# Shaping an antibody against a DUF4288 protein

A glutamate on a helix of the target, a DUF4288 domain-containing protein from Myxococcota, meets three side chains of the starting antibody Fv. Around it lie further acidic residues, a hydrophobic patch and several loops. All structures and binding effects described here come from prediction, not laboratory testing.

Target: MSMEYWFKARLEFADKAAIKAARKELAEEGYQDHEDNLLCESELKWSGTVLEVDARGSMPYSCFEISSDVLRLYAQHATGGEALAINIEDGCGERHLAGGEEEELADEEVDALRKEYGWQEPG

Starting antibody: VH: QVQLLESGGKLVKPGGSLRLSCAASGFTSKNYFDIWIRQAPGKGLEWISYISGRRGKKIYADSLMGRFTISRDNAKNSLYLQMNSLRTEDTAVYYCARWVPRLSETAILNDEFLHWGQGTLVTVSS VL: DIVMTQSPLSLPVTPGEPASISCRSSQSLVLFKGRNLLEWYLQKPGQSPQLLIYLASNRFSGVPDRFSGSGSGTDFTLKISRVEAEDAGVYYCMQTASDPKTFGGGTKVEIK

This is the structural model for those sequences.
Amino acid sequence: MSMEYWFKARLEFADKAAIKAARKELAEEGYQDHEDNLLCESELKWSGTVLEVDARGSMPYSCFEISSDVLRLYAQHATGGEALAINIEDGCGERHLAGGEEEELADEEVDALRKEYGWQEPG
Amino acid sequence: QVQLLESGGKLVKPGGSLRLSCAASGFTSKNYFDIWIRQAPGKGLEWISYISGRRGKKIYADSLMGRFTISRDNAKNSLYLQMNSLRTEDTAVYYCARWVPRLSETAILNDEFLHWGQGTLVTVSS
Amino acid sequence: DIVMTQSPLSLPVTPGEPASISCRSSQSLVLFKGRNLLEWYLQKPGQSPQLLIYLASNRFSGVPDRFSGSGSGTDFTLKISRVEAEDAGVYYCMQTASDPKTFGGGTKVEIK
Repeated sequence: MSMEYWFKARLEFADKAAIKAARKELAEEGYQDHEDNLLCESELKWSGTVLEVDARGSMPYSCFEISSDVLRLYAQHATGGEALAINIEDGCGERHLAGGEEEELADEEVDALRKEYGWQEPG
Repeated sequence: QVQLLESGGKLVKPGGSLRLSCAASGFTSKNYFDIWIRQAPGKGLEWISYISGRRGKKIYADSLMGRFTISRDNAKNSLYLQMNSLRTEDTAVYYCARWVPRLSETAILNDEFLHWGQGTLVTVSS
Repeated sequence: DIVMTQSPLSLPVTPGEPASISCRSSQSLVLFKGRNLLEWYLQKPGQSPQLLIYLASNRFSGVPDRFSGSGSGTDFTLKISRVEAEDAGVYYCMQTASDPKTFGGGTKVEIK
């Protein structure tokens, strides 16, 4: 069963050294070559030191967990913004704040995101 | 050296229960998925379930949902499969496996990418 | 569930000759752009399965270059350019694009 997911992020970094540090940690955690990650380089949109992501689709949970961890590690090195990893089908999600704090999305926030996504409850 | 070692396979009567264990050692990655796969005698491979390492998410094959439960004890680096209401068609060699998510074409893959245990035999017969 | 259909079910091969194994999925295995989440495994007699090919076409470390994977979407092929005696066993494709993960039914390669 493939599940619907949505990744939304805007993360601000102090400088290119911070981005390089994030990529080094990603490599150390085994997420080398982000190009081959489920959030590949074409899904990561860089404007200077700002990362934006708006990626949605159907994927297995394993791919969702890997992609969410990539965003978590970037967020740990960011100085502003946040990244959301939303499990649209299960109706839950995670927020990764700049600086590394994590929180579960509130139910009403997930409901709003599901509506924005265009999610229809199965049958 | 990385190692997965299954244990607990034995002869069990239909309707019975059995708990399989899988001990992991030598792995260095913190991000992994632990998996049960089975193979009935003379048959192909059947994926059963996985549990994710960081979040503990459990996914099951549809045909086995409700009778089998995957779990893990991180302190003991051990994976478990609780099997209830066993049937003769559950007779199989049960493998545990560990998948370390390095989905890179350019990465040098190590023993941690997908490693299989040697299997443990479960026989369900009267 | 994604159904994986392999053909042939049995493949007798003379040593030194090529072999070709087909795997078809009931749904596309492409994730995002261009990633085909399809793996090939070999299970030699009395052994656990071993990974040969990942992402449809990439040889796993230590796998001889006589093994090659190709295909995209729903149609995939494993080729062995020159079969050797040690290649005997059952070959499985497996998709990882959807949960549950599913294997093909297997292709038994026999050396004649």

Numbering is sequential along each chain. The starting antibody is the current lead until a design outscores it.

## Design 1

Heavy-chain R55K/K57R/S104P is predicted to be severely damaging. In the lead, heavy-chain Arg55 of CDR-H2 forms salt bridges with target Glu65, Asp69 and Glu94 and a hydrogen bond with Ser68. Heavy-chain Lys57 rests against target Tyr61, and Ser104 hydrogen-bonds to target Asp33.

The variant has no reliable placement. Lysine keeps the charge but lacks arginine's branched array of donors, and proline has no hydroxyl; either loss could matter.

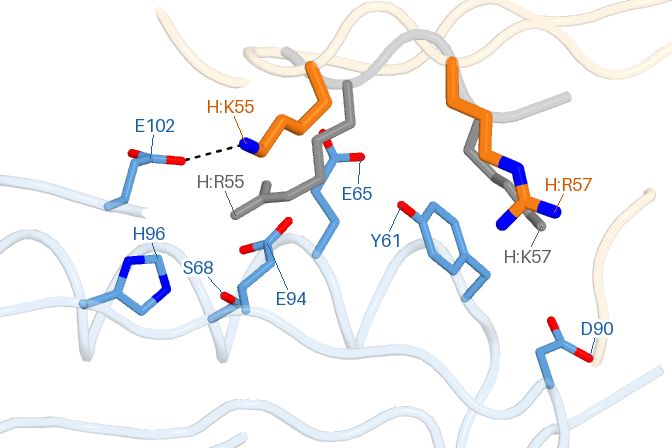
Heavy-chain R55K/K57R near target Tyr61, Glu65 and Glu94, with old side chains gray, new ones orange and target residues blue. The close-ups each come from a single predicted structure, whose polar contacts are dashed; the text counts only contacts that most of the models share.

## Design 2

Heavy-chain F33H/Y50F with light-chain S98P scores below the current lead. Heavy-chain Phe33, in CDR-H1, covers Ser62, Glu65 and Ile66 on the target helix, whereas the smaller, more polar histidine retains only Ser62. Removing the hydroxyl of heavy-chain Tyr50 eliminates its hydrogen bond to the target Ser62 backbone. Light-chain position 98 stays peripheral, so weaker contact with the helix is the likelier explanation.

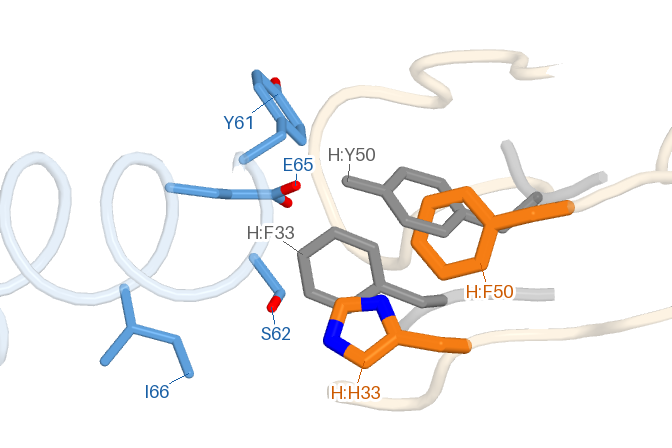
Heavy-chain F33H/Y50F beside target Ser62, Glu65 and Ile66.

## Design 3

Heavy-chain N31D/R102F with light-chain D99Y is expected to reduce affinity sharply. Heavy-chain Asn31 originally packs against and hydrogen-bonds to target Tyr31, while Arg102 only grazes target Gly30. Light-chain Asp99 bonds to the backbone at target Met1 and Tyr61.

No dependable complex emerges. An added carboxylate may suit this acidic surface poorly, or the aromatic rings may not fit.

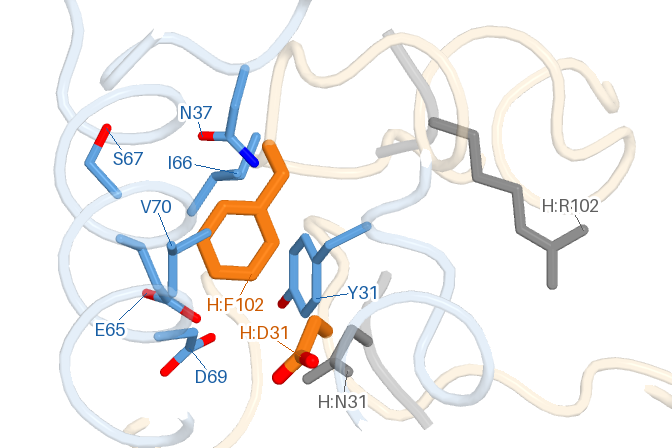
Heavy-chain N31D/R102F laid onto the lead's pose, near target Tyr31, Ile66 and Asp69.

## Design 4

Heavy-chain S52K/E105F with light-chain L31D scores far below the current lead. Heavy-chain Ser52 had hydrogen-bonded to target Glu65, heavy-chain Glu105 had skimmed target Asp36, and light-chain Leu31 had rested on target Leu38.

The variant's position is uncertain. Lysine may be too long for the serine's place despite its complementary charge, and aspartate is a poor partner for leucine.

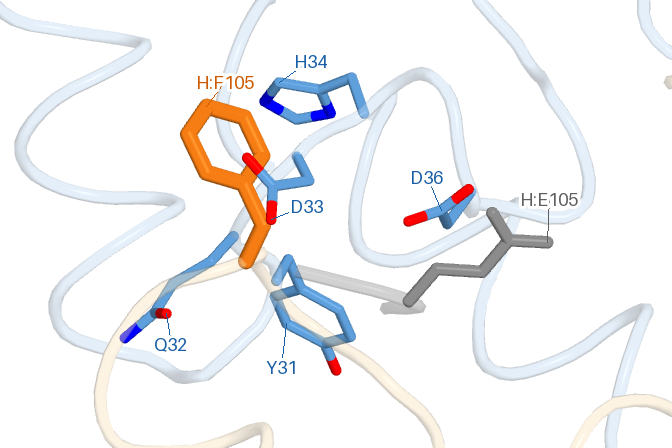
Heavy-chain E105F overlaid on the lead's pose, near target Asp33 and Asp36.

## Design 5

Heavy-chain S52N/R55Y with light-chain S98K is predicted to be very harmful. The heavy-chain substitutions replace both side chains that bond to target Glu65, while light-chain Ser98 had little contact to lose. Again, no convincing arrangement is found. Tyrosine cannot form salt bridges, and the result fits a preference for heavy-chain Arg55, although neither replacement of that residue is tested alone.

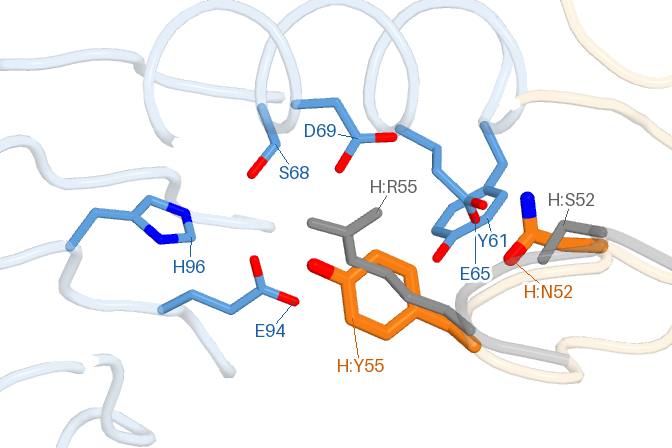
Heavy-chain S52N/R55Y placed on the lead's pose, facing target Glu65, Asp69 and Glu94.

## Design 6

Heavy-chain S29L/R102I/E105T is expected to enhance affinity and becomes the current lead. Heavy-chain Leu29 packs against target Gly30, which the serine did not steadily reach. In CDR-H3, Ile102 and Thr105 give up only glancing contacts.

The antibody shifts, bringing heavy-chain Asn31 into a backbone hydrogen bond with target Glu29 and heavy-chain Leu103 onto target Ile66. Heavy-chain Arg55 trades its salt bridge with target Glu65 for a backbone hydrogen bond. Added packing and one less negative charge at position 105 may both help, but their contributions cannot be separated.

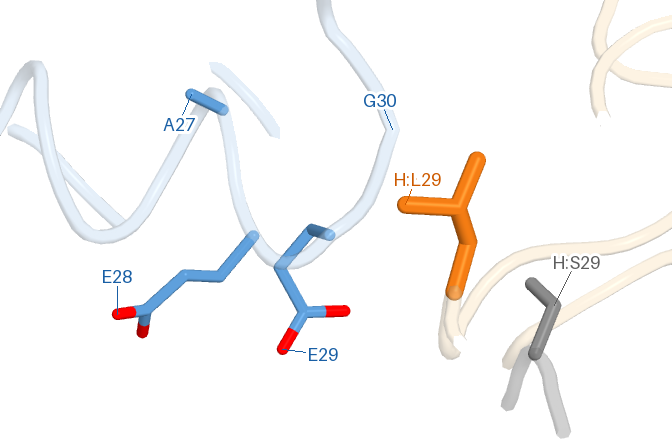
Heavy-chain S29L beside target Glu29 and Gly30.

## Design 7

Heavy-chain P101L/I102R/I108R is predicted to diminish binding. Within CDR-H3, Leu101 extends the proline's contact with target Ile66 to Ser62 and Cys63. Arg102 gains a salt bridge with target Asp33, and position 108 remains unengaged.

However, the pose moves, and heavy-chain Leu29 and Asn31 lose their hold on target Glu29, Gly30 and Tyr31. The local gains apparently do not repay this loss in CDR-H1.

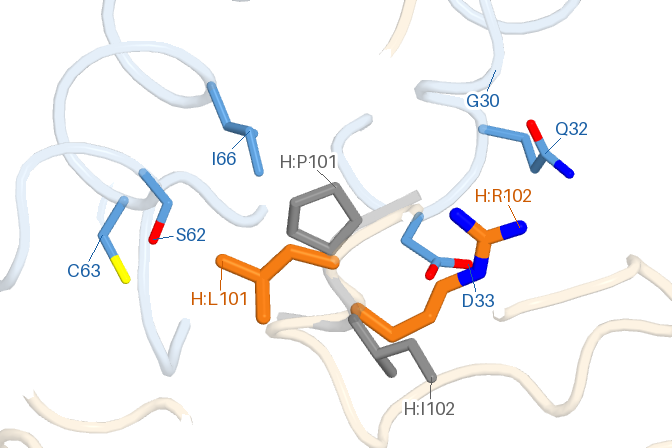
Heavy-chain P101L/I102R near target Asp33, Ser62, Cys63 and Ile66.

## Design 8

Heavy-chain F33L/S104N with light-chain R35Y is predicted to be highly damaging. In the lead, heavy-chain Phe33 lies on target Ser62 and Ile66, heavy-chain Ser104 has no stable partner, and light-chain Arg35 hydrogen-bonds to the target Asn37 backbone.

The variant cannot be positioned with confidence. Losing a broad aromatic face and a positive charge together offers a plausible explanation.

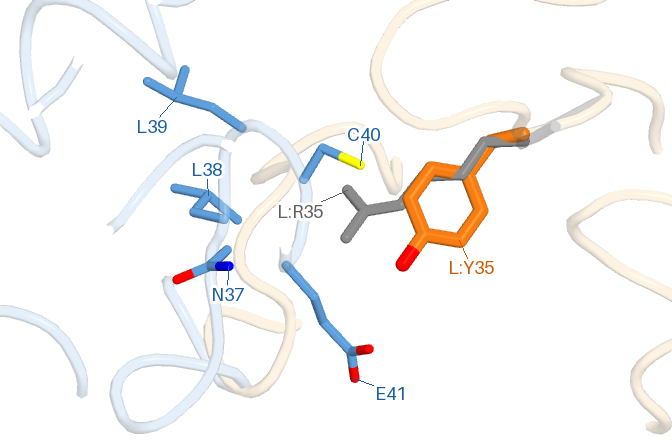
Light-chain R35Y superimposed on the lead's pose, near target Asn37 to Glu41.

## Design 9

Heavy-chain N31L/F33I with light-chain T96D scores below the current lead. Heavy-chain Leu31 keeps target Tyr31 and reaches Ile66, but loses the backbone bond to Glu29. Heavy-chain Ile33 merely brushes target Ser62, suggesting that hydrophobicity cannot replace the phenylalanine's shape. Light-chain position 96 remains at the margin, near target Pro60.

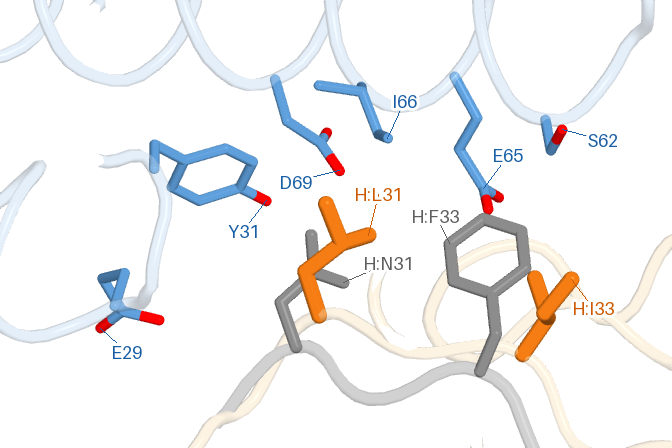
Heavy-chain N31L/F33I near target Tyr31, Ser62 and Ile66.

## Design 10

Heavy-chain K30R/A107P with light-chain K101D is expected to reduce affinity greatly. Heavy-chain Lys30 and Ala107 had packed against target Glu29 and Gln32, respectively, and light-chain Lys101 had hydrogen-bonded to target Ser62.

None of the replacements holds a contact, and neighboring CDR-H1 interactions also disappear. Proline may distort CDR-H3, while aspartate adds negative charge facing an acidic target.

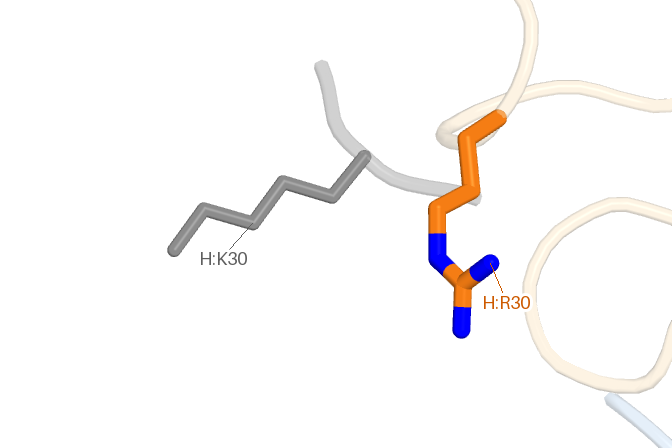
Heavy-chain K30R, with the previous binder laid onto the new pose and no target residue close enough to draw.

## Design 11

Heavy-chain N31R with light-chain F32Y/R35I is predicted to be tolerated, leaving the lead unchanged. Heavy-chain Arg31 only skirts target Glu29 and Tyr31, which asparagine engaged. Light-chain Tyr32 keeps target Cys40 but loses Met59, and light-chain Ile35 forfeits the bond to target Asn37.

Heavy-chain Arg55 also releases target Ser68 and Asp69. New contacts may compensate: heavy-chain Lys57 forms a salt bridge with target Asp90, and light-chain Leu37 meets target Pro60.

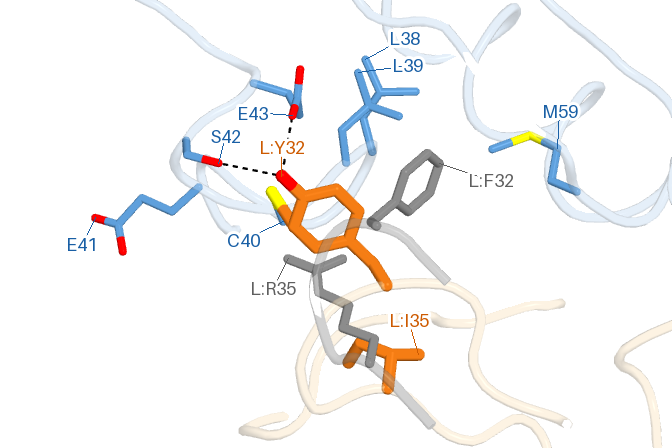
Light-chain F32Y/R35I near target Leu38, Cys40 and Met59.

## Design 12

Heavy-chain S52G/L103I/S104V is predicted to be harmful. Gly52 lacks the hydroxyl that bonded to target Glu65. Leu103 had covered target Cys63 and Ile66, but isoleucine, branched nearer the backbone, scarcely reaches Cys63. Although Val104 picks up target Ile66, the antibody shifts and CDR-H1 loses contacts with target residues 29 to 31, as in design 7.

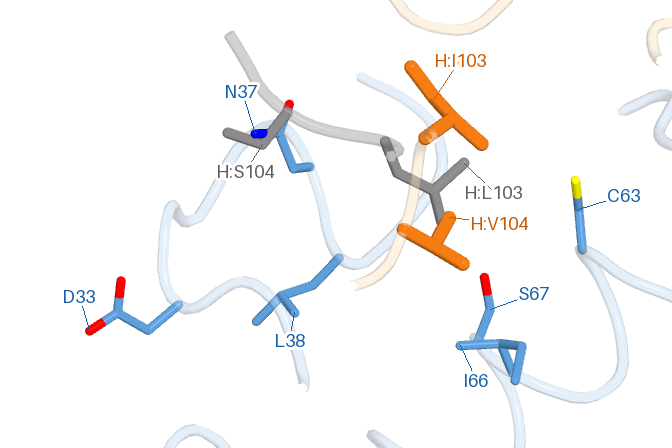
Heavy-chain L103I/S104V near target Cys63 and Ile66.

## Design 13

Heavy-chain N31S/L103R with light-chain L31F scores below the current lead. Heavy-chain Ser31 preserves the contacts with target Glu29 and Tyr31. Light-chain Phe31 adds target Leu38 and Pro60 to the leucine's partners, Met59 and Cys63.

Heavy-chain Arg103, however, abandons target Cys63 and Ile66, and in the shifted pose heavy-chain Pro101 also leaves Ile66. Placing a charge at this hydrophobic patch is the likeliest cost.

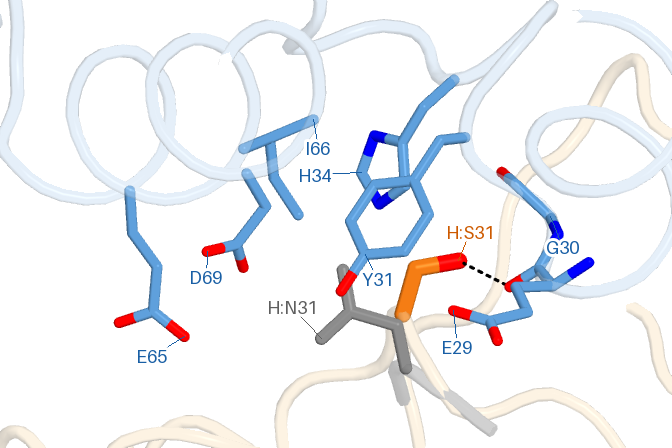
Heavy-chain N31S beside target Glu29, Gly30 and Tyr31.

## Design 14

Light-chain F32Y/A97Y/S98R is predicted to be harmless but no improvement, so the lead stays. Tyr32 exchanges target Cys40 and Met59 for Glu41. In CDR-L3, Tyr97 loses the alanine's backbone bond to target Ser2, while Arg98 replaces hydrogen bonds to target Met1 and Ser2 with packing. Light-chain Leu37 again meets target Pro60, perhaps offsetting these losses.

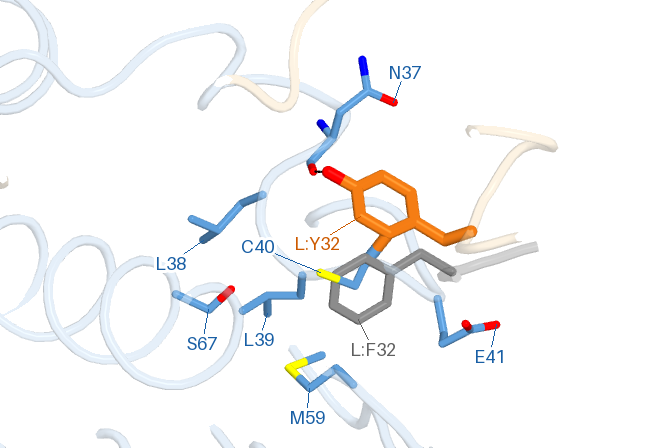
Light-chain F32Y near target Cys40, Glu41 and Met59.

## Design 15

Light-chain L31F/A97R/K101F is predicted to boost binding and becomes the current lead. Phe31 presents a larger hydrophobic face to the same target Met59 and Cys63. Arg97 keeps the backbone bond to target Ser2, and its long side chain adds hydrogen bonds to Ser2 and the Ser58 backbone.

Phe101 surrenders the bond to target Ser62, so that bond appears dispensable. Elsewhere, heavy-chain Arg54 gains a salt bridge with target Glu29. Light-chain Arg97 is a plausible contributor, though no design isolates it.

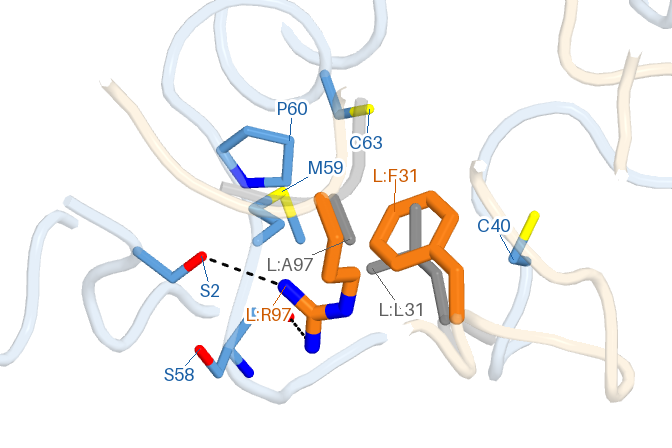
Light-chain L31F/A97R near target Ser2, Ser58, Met59 and Cys63.

## The resulting antibody

Design 15 is the best overall, combining heavy-chain S29L/R102I/E105T with light-chain L31F/A97R/K101F. It scores far above the starting antibody, and its predicted interface is moderately confident.

Final antibody: VH: QVQLLESGGKLVKPGGSLRLSCAASGFTLKNYFDIWIRQAPGKGLEWISYISGRRGKKIYADSLMGRFTISRDNAKNSLYLQMNSLRTEDTAVYYCARWVPILSTTAILNDEFLHWGQGTLVTVSS VL: DIVMTQSPLSLPVTPGEPASISCRSSQSLVFFKGRNLLEWYLQKPGQSPQLLIYLASNRFSGVPDRFSGSGSGTDFTLKISRVEAEDAGVYYCMQTRSDPFTFGGGTKVEIK

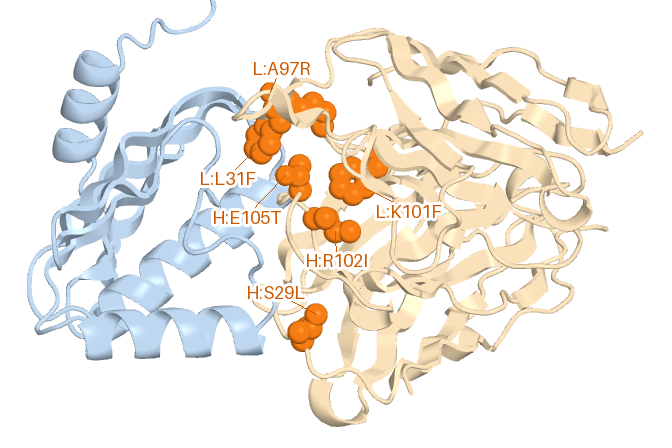
The final complex, with the target pale blue, the antibody pale orange and side chains that differ from the start as orange spheres.

## What the target asks of a binder

The predictions favor positive charge and hydrogen-bond donors against the acidic surface: heavy-chain Arg54 and Arg55 for target Glu29, Asp69 and Glu94, and a small heavy-chain Ser52 for target Glu65.

They also favor nonpolar cover over target Met59, Cys63 and Ile66, supplied by heavy-chain Phe33, Pro101 and Leu103 and light-chain Phe31. At the edges, heavy-chain Leu29, Lys30 and Asn31 hold target residues 29 to 31, while light-chain Arg97 and Asp99 bond to the target's N-terminus and the backbone at Ser58 and Tyr61.

Every design that introduces aspartate or replaces heavy-chain Phe33, Ser52, Arg55 or Leu103 scores lower. Because substitutions come in groups, these are patterns rather than isolated effects. The predictions argue for avoiding such changes, along with CDR-H3 substitutions that gain local contacts while pulling CDR-H1 off its target loop.